# Reading an antibody interface on an IraD/Gp25-like protein

The surface covered by the binder ran from a proline-containing loop, along a helix with both acidic and hydrophobic side chains, to a neighbouring strand. It belonged to an IraD/Gp25-like domain-containing protein from Enterocloster, and the sequence used may be just one domain of that protein. The binder was an antibody Fv.

Target sequence: MDGQDYVLTIKGSPHAEKIRRSLTTLFDTRESSQPGDRDFGLSWQCLDEPPEVAESMMAMEIIRKVERYEPEAEVEDITYEYTDGKMVPHILITGKEGQNE

Starting Fv: VH: EVQLQESGPSLVKPSQTLSLTCSVTGDSITSRSWSWIRKFPGNKLEYMGYIHQSGGTSYHPSLKSRISITRDTSKNQYYLQLNSVTTEDTATYYCARSNFDYWGQGTSVTVSS VL: DIVLTQSPATLSVTPGDSVSLSCRASQSVEIVIHWYQQKSHESPRLLIKYGKLKASGIPSRFSGSGSGTDFTLSINSVETEDFGMYFCQQSTEFPLTFGGGTKLEIK

The predicted pose of the binder on its target:
């Protein structure tokens, strides 16, 4: 039951498939699991905190990692769904080129 | 559409227990955490605490000895109880979803003799 | 507890003016500042989350910036419906805390 750790929606980019592949790798990778870049991936440490703090820590991590590892994308929104006691972020991503209008 | 609505008494005497209800529609109270916040005269907002979707609670340290947040999942409602109130508990009380994207309309509570 | 100090306490402007509201934290909250609008006789309305992300349905004239301890809510070309109270709030640590508010009023 690990197939829904997050929901990723990408809009407003002609490079959506590239961005999706890049962000899927980023979000599916556990932080410190990449020998060449220990910061790559998500730590998921926020799951040990009270709910409101946990949501803030997860959002902060997602925003920072997208900014660092996918410069063609920007986080537009993060909302949360709780399924079977599991916090599932819904991450809305925009492509920077497609959002200048 | 998620909607929250507070209900309860508008006047409570000192030393009594303030009891408020939040009725939620458009979302299940077991799918989220739900909070109580109050606004004092003079526009000071205070976060009071929450109930987690699992049923666990956490409270502001200054209120921990006299606050209780509970729920009834069959009614899709959650509740605030604040014991031993004083005039300093006079405020508008809000219920809100945990990330504060949806708030109730607020209910004004006066603590007076 | 993290103290959030908002300034100015009151800001008097004419519709069409552009304004900035300040929120300063007593310790770093990184980017985790949320902004709310509260009009007279209404509940608070979430405007900005995580420093800069607009909440659903919020007009483009609202924007947020800052990180660490200093944060700004900007309103480009204030409209008559924008008058009211504005609060910042942090959620980096429990208990969650709010700023004292800035009242935006018509000059």
């Amino acid at each position: 039951m690990d197939g829904q750790d997050y929901v990723l929606t990408i809009k407003g980019s002609p490079h959506a498939e590239k961005i999706r592949r890049s962000l899927t790798t980023l979000f599916d990778t556990r932080e410190s699991s990449q020998p060449g870049d220990r910061d790559f991936g998500l730590s998921w440490q926020c799951l040990d905190e009270p709910p409101e703090v946990a949501e803030s820590m997860m959002a902060m991590e997602i925003i920072r990692k997208v900014e660092r590892y996918e410069p063609e994308a920007e986080v537009e929104d993060i909302t949360y769904e709780y399924t079977d006691g599991k916090m599932v972020p819904h991450i809305l991503i925009t492509g920077k080129e497609g959002q200048n209008e | 559409e998620v909607q929250l609505q507070e209900s309860g008494p508008s006047l409570v005497k000192p030393s009594q227990t303030l009891s408020l209800t939040c009725s939620v529609t458009g979302d299940s109270i077991t799918s989220r955490s739900w909070s109580w916040i109050r606004k004092f005269p003079g526009n000071k907002l205070e976060y009071m605490g929450y109930i987690h979707q699992s049923g666990g609670t956490s409270y502001h340290p200054s209120l921990k000895s006299r606050i209780s947040i509970t729920r009834d999942t069959s009614k899709n409602q959650y509740y605030l109880q604040l014991n031993s109130v004083t005039t300093e508990d006079t405020a508008t009380y809000y219920c809100a979803r945990s990330n504060f994207d949806y708030w109730g309309q607020g209910t004004s509570v006066t603590v007076s003799s | 507890d993290i103290v959030l100090t908002q300034s100015p306490a009151t800001l008097s402007v004419t519709p069409g003016d552009s304004v900035s509201l300040s929120c300063r934290a007593s310790q770093s909250v990184e980017i985790v500042i949320h902004w709310y609008q509260q009009k007279s006789h209404e509940s608070p309305r979430l405007l900005i989350k995580y420093g800069k992300l607009k909440a659903s349905g919020i007009p483009s004239r609202f924007s947020g910036s800052g990180s660490g301890t200093d944060f700004t809510l900007s309103i480009n070309s204030v409209e008559t419906e924008d008058f009211g109270m504005y609060f910042c709030q942090q959620s980096t640590e429990f208990p969650l805390t709010f700023g004292g508010g800035t009242k935006l009023e018509i000059k």

Numbering is sequential along each chain, not by an antibody scheme. All structures and changes in binding were computed, and none was measured. Each mutant was built from and compared with the reference, the best design up to that point, and its substitutions were kept only if it became the new reference.

## 1. Light-chain L53I/S91D

Light-chain L53, in CDR-L2, lay against target I63 and V75, while S91, in CDR-L3, hydrogen-bonded to target S56 through both backbone and side chain. Given L53I/S91D, the model expected greatly diminished binding.

The mutant could not be placed reliably on the target, so its contacts were unknown. An aspartate near the acidic helix or a differently branched side chain at 53 could have been responsible.

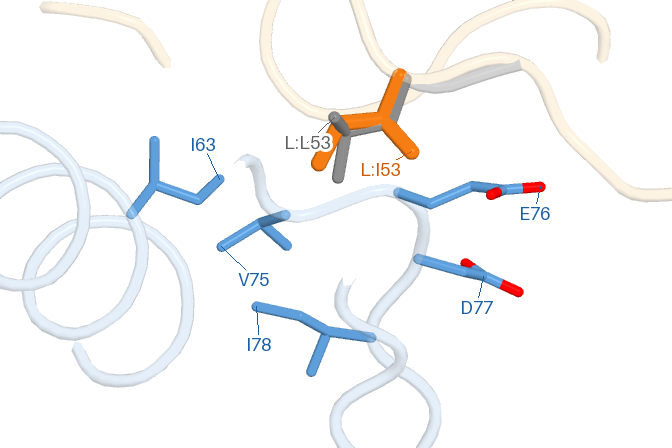
Light-chain L53I, laid onto the reference pose near target I63 and V75, with the old side chain gray, the new one orange and target residues blue. Throughout, dashed lines are the polar contacts of just the one model drawn; the text counts only contacts that most of the models share.

## 2. Heavy-chain R32G/S98D

Heavy-chain R32, in CDR-H1, hydrogen-bonded to the backbone of target Y80, and S98, in CDR-H3, only grazed target E52 and E55. The thing to know about R32G/S98D was that it weakened the predicted interaction.

G32 made no lasting contact, and D98 put a negative charge close to target E55. Repulsion was a plausible cause, though the lost hydrogen bond could also have contributed.

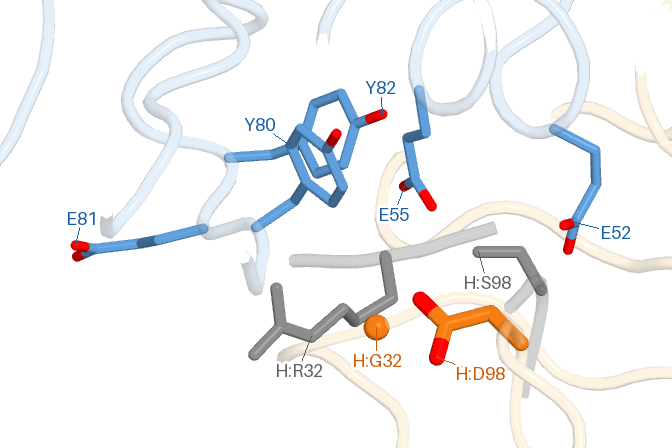
Heavy-chain R32G/S98D with target E52, E55 and Y80 to Y82.

## 3. Heavy-chain R32Y/S33A

Beside heavy-chain R32 and its bond to target Y80, S33 rested on target P51. In a word, the prediction for R32Y/S33A was neutral.

Y32 skimmed target Y80 to Y82, A33 lost steady contact, and heavy-chain S98 gained a hydrogen bond to target E52. Either the original contacts were worth little or the new bond compensated.

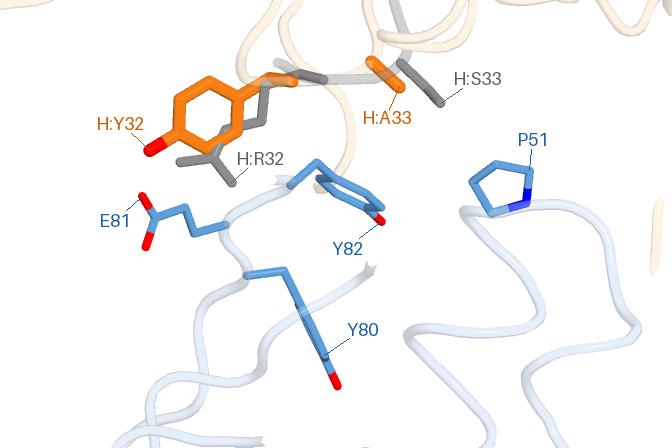
Heavy-chain R32Y/S33A with target P51 and Y80 to Y82.

## 4. Light-chain E30L/L96R

Light-chain E30, in CDR-L1, touched target M60, and L96, in CDR-L3, touched target E52. E30L/L96R made predicted binding much the same.

L30 stayed on M60, and R96 formed a salt bridge with E52. However, the Fv shifted, and heavy-chain S35 lost its hydrogen bond to that glutamate. The charge pair may simply have replaced interactions already present.

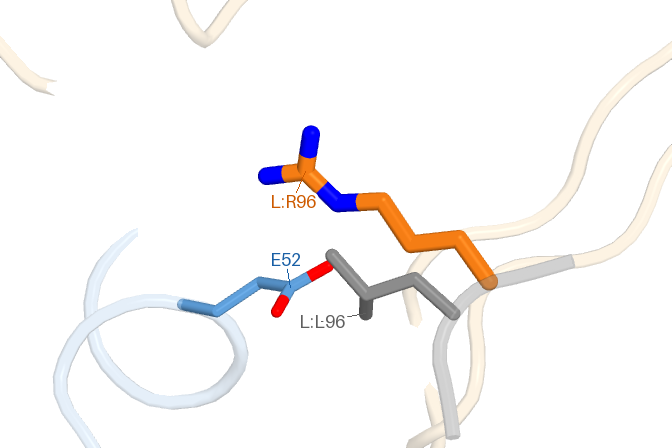
Light-chain L96R with target E52.

## 5. Heavy-chain R32L and light-chain E30Y

These substitutions replaced the heavy-chain arginine bonded to target Y80 and the light-chain glutamate lying on target M60. The computed result for the pair was essentially unaltered binding.

L32 settled against target Y82, and Y30 kept the M60 contact. Hydrophobic packing apparently could stand in for the arginine's hydrogen bond.

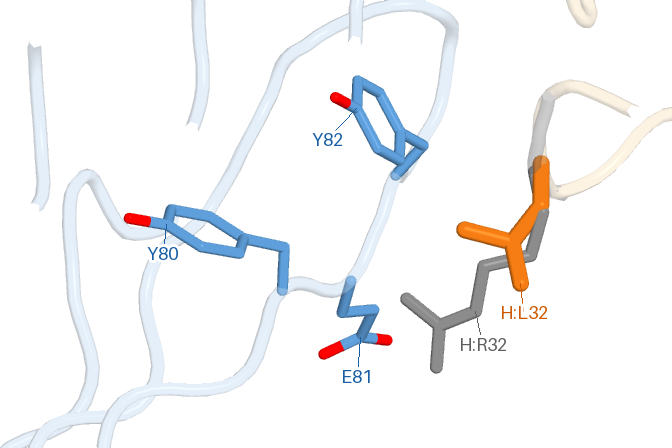
Heavy-chain R32L with target Y80, E81 and Y82.

## 6. Heavy-chain R32M and light-chain L53Y

Heavy-chain R32 reached the backbone of target Y80, while light-chain L53 covered target I63 and V75. Given R32M with L53Y, the model expected far poorer binding.

No dependable binding geometry emerged. Since position 32 had accepted leucine and tyrosine, suspicion fell on position 53, where an aromatic ring may not have fitted between the target's helix and strand.

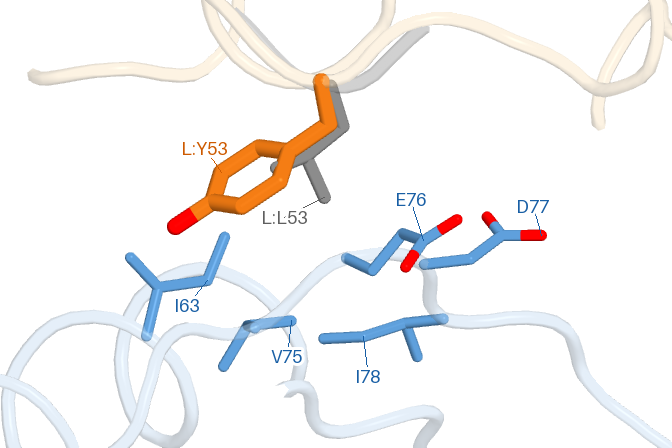
Light-chain L53Y, laid onto the reference pose near target I63 and V75 to I78.

## 7. Heavy-chain N99G and light-chain T92F

Heavy-chain N99 had only marginal contact with target E55, as did light-chain T92 with target V53. The thing to know about N99G with T92F was that it strengthened the predicted interaction. This mutant became the reference.

F92 reached target M60, while G99 lightly touched target E52 and E55. An aromatic ring suits methionine's flexible, nonpolar side chain, and glycine may have let CDR-H3 settle more comfortably. Their contributions could not be separated.

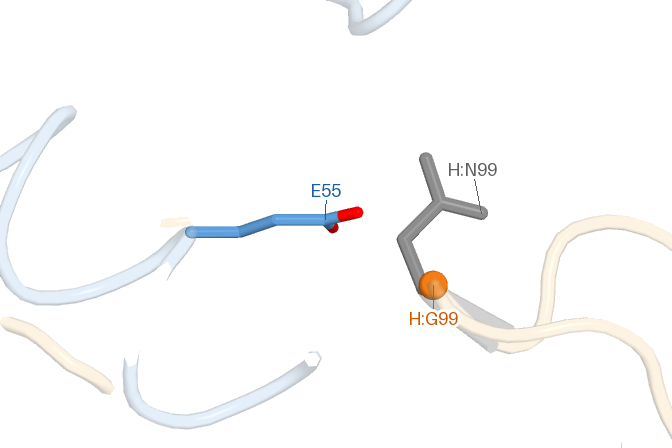
Heavy-chain N99G with target E55.

## 8. Heavy-chain Q53L and light-chain V32I

Heavy-chain Q53, in CDR-H2, now lay against target Y82 and G85 and hydrogen-bonded to the G85 backbone. Light-chain V32 touched target S56 and M60. Summed up in a word, the prediction for Q53L with V32I was better, and both were carried forward in the new reference.

L53 kept both neighbours without the hydrogen bond. I32 additionally reached target M57, although light-chain F92 left M60. Fuller nonpolar coverage at either site probably outweighed the losses.

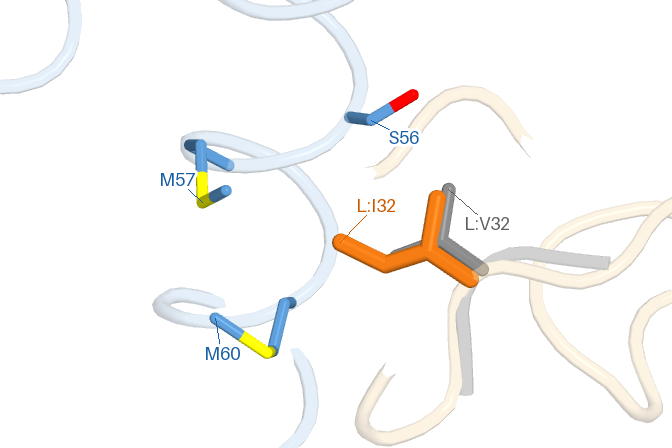
Light-chain V32I with target S56, M57 and M60.

## 9. Heavy-chain F100L and light-chain E93G

Heavy-chain F100 pressed against target E52, and light-chain E93 scarcely reached target V53. F100L with E93G made no real difference to modelled binding.

L100 and G93 touched those residues only faintly, while light-chain K52 gained a salt bridge with target E67. Neither original side chain seemed essential, unless that bridge masked a cost.

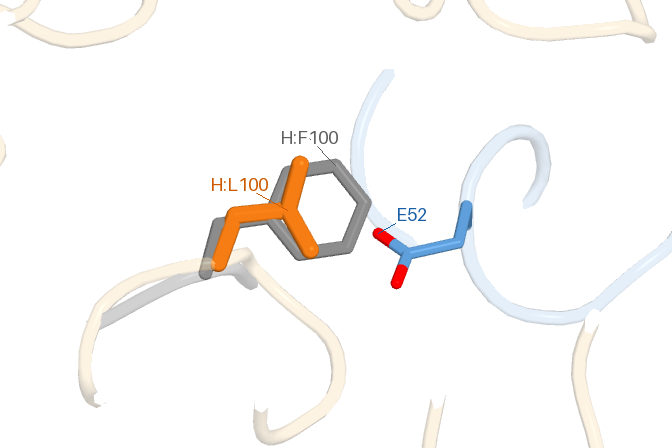
Heavy-chain F100L with target E52.

## 10. Light-chain I31A/S91R

Light-chain I31 spanned target M60 and I63, and S91 touched target E52 while hydrogen-bonding to target S56. Computed for I31A/S91R: much weaker binding.

A31 no longer reached I63. R91 remained against E52 but formed no salt bridge and lost the S56 bond. Position 91 may have been too confined for arginine, and trimming position 31 also removed hydrophobic contact.

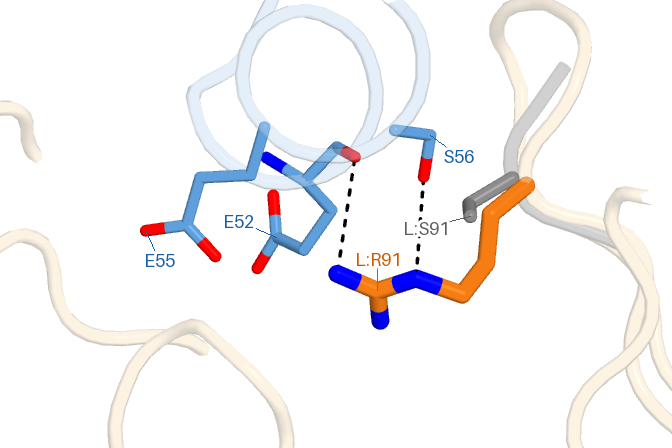
Light-chain S91R with target E52, E55 and S56.

## 11. Heavy-chain R32N and light-chain K49W

Heavy-chain R32 bonded to target Y80 and now also leaned on target Y82. Light-chain K49, a framework residue, made a salt bridge with target D77 and a hydrogen bond to the backbone of target I78. Given R32N with K49W, the model expected sharply diminished binding.

N32 had no stable contact, and W49 merely lay against D77. Tryptophan could not supply the lysine's charge, which probably mattered, though both chains lost bonds to the target strand.

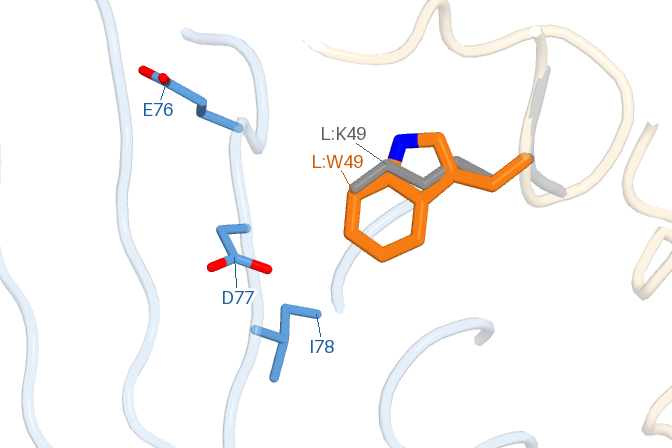
Light-chain K49W with target E76, D77 and I78, the old binder laid onto the mutant's pose.

## 12. Light-chain Y50D/L53I

Light-chain Y50 stretched along target S56, A59 and I63, and L53 now touched target I63 and V75 to D77. The thing to know about Y50D/L53I was that it greatly weakened the predicted interaction.

D50 retained only A59, and I53 just brushed the leucine's former partners. A short, charged side chain was a poor match for this largely nonpolar patch. Isoleucine, branching closer to the backbone, apparently could not reproduce leucine's fit.

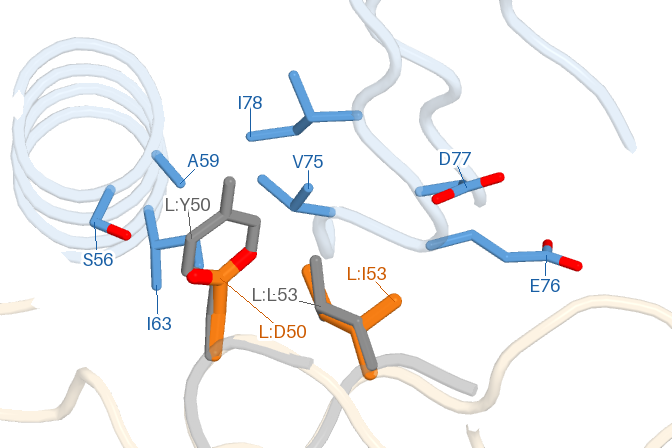
Light-chain Y50D/L53I with target S56, A59, I63 and V75 to I78.

## 13. Heavy-chain S98K and light-chain F92L

Heavy-chain S98 sat loosely beside target E52 and E55, while light-chain F92 now rested on target M57. In short, the prediction for S98K with F92L was far worse.

K98 touched E52 and hydrogen-bonded to the backbone of target P51, without forming a salt bridge. Heavy-chain S33, Y50 and F100 each lost a contact nearby, and L92 hardly engaged the helix. The long lysine may have disturbed its neighbours, or the phenyl ring may have been missed.

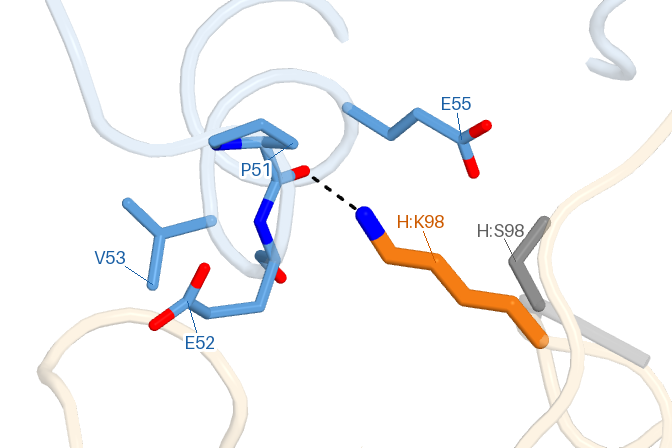
Heavy-chain S98K with target P51, E52, V53 and E55.

## 14. Light-chain E30M/L53F

By now light-chain E30 touched target M60 and formed a salt bridge with target R64, while L53 lay on target I63 and V75 to D77. E30M/L53F made predicted binding much weaker.

M30 kept only M60, and F53 kept all its partners except D77. Losing the salt bridge could have hurt, but every mutant lacking this leucine had fared very poorly, suggesting a shape requirement that the contacts alone did not explain.

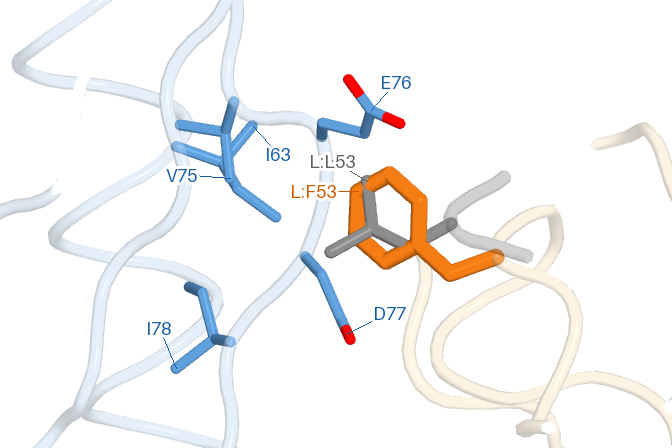
Light-chain L53F with target I63 and V75 to I78.

## 15. Heavy-chain R32Y and light-chain K49Q

Both original residues held the target strand, heavy-chain R32 at Y80 and Y82, and light-chain K49 at D77 and I78. The computed result for R32Y with K49Q was far weaker binding.

Y32 only grazed Y80, and Q49 only grazed D77. R32Y had been tolerated in mutant 3, albeit in another background, so the likelier cause was losing the lysine. A neutral polar side chain seemed an inadequate substitute.

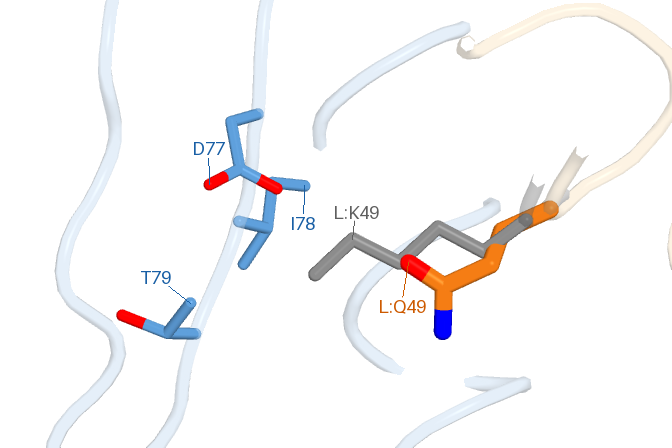
Light-chain K49Q with target D77, I78 and T79.

## 16. Heavy-chain S31T and light-chain S91G

Heavy-chain S31 was on the fringe of target Y82, and light-chain S91 touched target E52 and bonded to target S56. Given S31T with S91G, the model expected diminished binding.

T31 remained peripheral. G91 bonded to S56 through its backbone but lost the E52 contact. Together with the aspartate and arginine mutants, this suggested that the site preferred serine's small size and hydroxyl group.

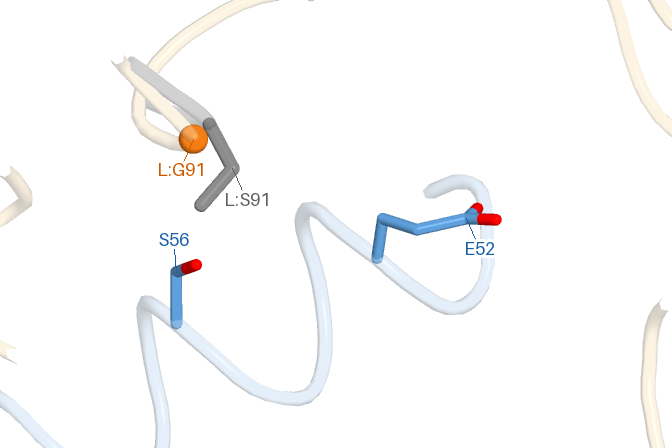
Light-chain S91G with target E52 and S56.

## 17. Heavy-chain S98V and light-chain L96V

Heavy-chain S98 made little contact with target E52 and E55, whereas light-chain L96 lay against E52. The thing to know about S98V with L96V was that it strengthened the predicted interaction, making this mutant the reference.

V98 nestled against target P51 and E52, and V96 preserved its E52 contact. A compact nonpolar group probably suited the proline ring and the glutamate's methylene groups, although the smaller residue at 96 could also have helped.

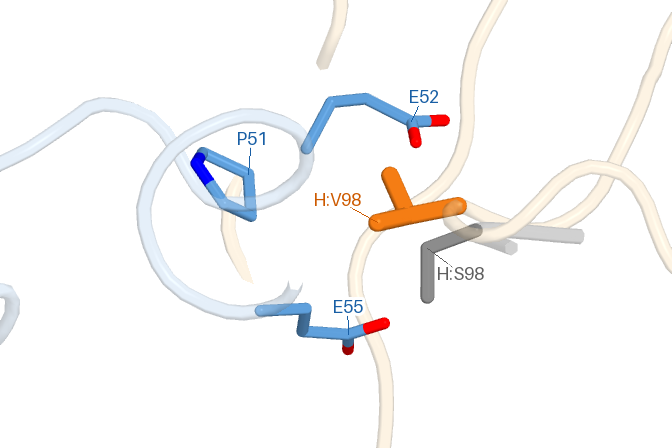
Heavy-chain S98V with target P51, E52 and E55.

## 18. Heavy-chain Y50W/V98N

Heavy-chain Y50 covered target P50 and P51, and V98 touched target P51 and E52. In a word, the prediction for Y50W/V98N was worse.

W50 extended to E52, while N98 gave up P51 and hydrogen-bonded to target E55. That bond may not have repaid the lost nonpolar packing, or the tryptophan may have been too bulky.

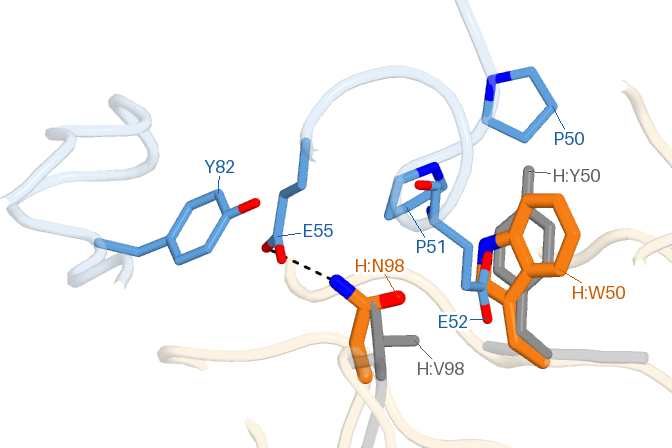
Heavy-chain Y50W/V98N with target P50, P51, E52, E55 and Y82.

## The final design and what the target wants

Mutant 17 was the best overall, carrying heavy-chain Q53L/S98V/N99G and light-chain V32I/T92F/L96V. Its predicted binding was far better than that of the starting Fv, and its interface was modelled with confidence.

Final Fv: VH: EVQLQESGPSLVKPSQTLSLTCSVTGDSITSRSWSWIRKFPGNKLEYMGYIHLSGGTSYHPSLKSRISITRDTSKNQYYLQLNSVTTEDTATYYCARVGFDYWGQGTSVTVSS VL: DIVLTQSPATLSVTPGDSVSLSCRASQSVEIIIHWYQQKSHESPRLLIKYGKLKASGIPSRFSGSGSGTDFTLSINSVETEDFGMYFCQQSFEFPVTFGGGTKLEIK

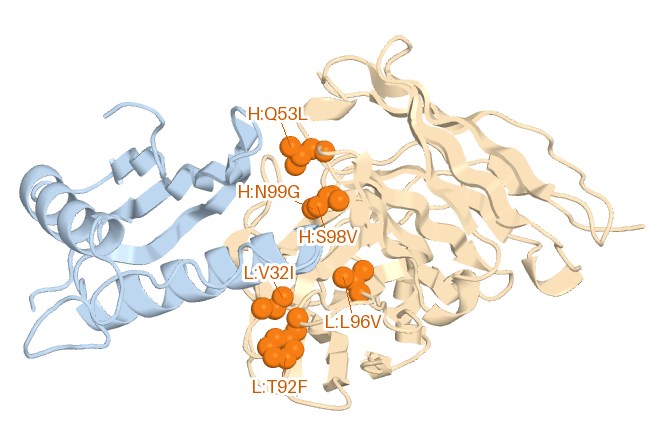
The final complex, with the target pale blue, the binder pale orange and side chains that differ from the start as orange spheres.

Substitutions always came in pairs, so preferences at single positions remained inferences. Along the target helix, the predictions favored nonpolar coverage of M57, A59, M60 and I63, supplied by light-chain I31, I32, Y50 and F92. They also favored keeping light-chain L53 between helix and strand, K49 for its charge at target D77 and its bond to I78, and the small, polar S91 at target S56.

Around target P50, P51 and E52, the predictions favored heavy-chain Y50 with compact residues nearby: heavy-chain V98, heavy-chain G99, whose backbone bonded to E52 in the final model, and light-chain V96. Heavy-chain L53 suited target Y82 and G85. Heavy-chain 32 and light-chain 30 appeared more permissive, at least in the starting background.

The predictions argued against charged residues at heavy-chain 98 or light-chain 91, against shortening light-chain 31 or 50, and against replacing light-chain K49 or L53. Although this surface was acidic, adding positive charge never improved modelled binding. The predictions instead favored retaining the existing polar anchors and fitting nonpolar side chains closely around them.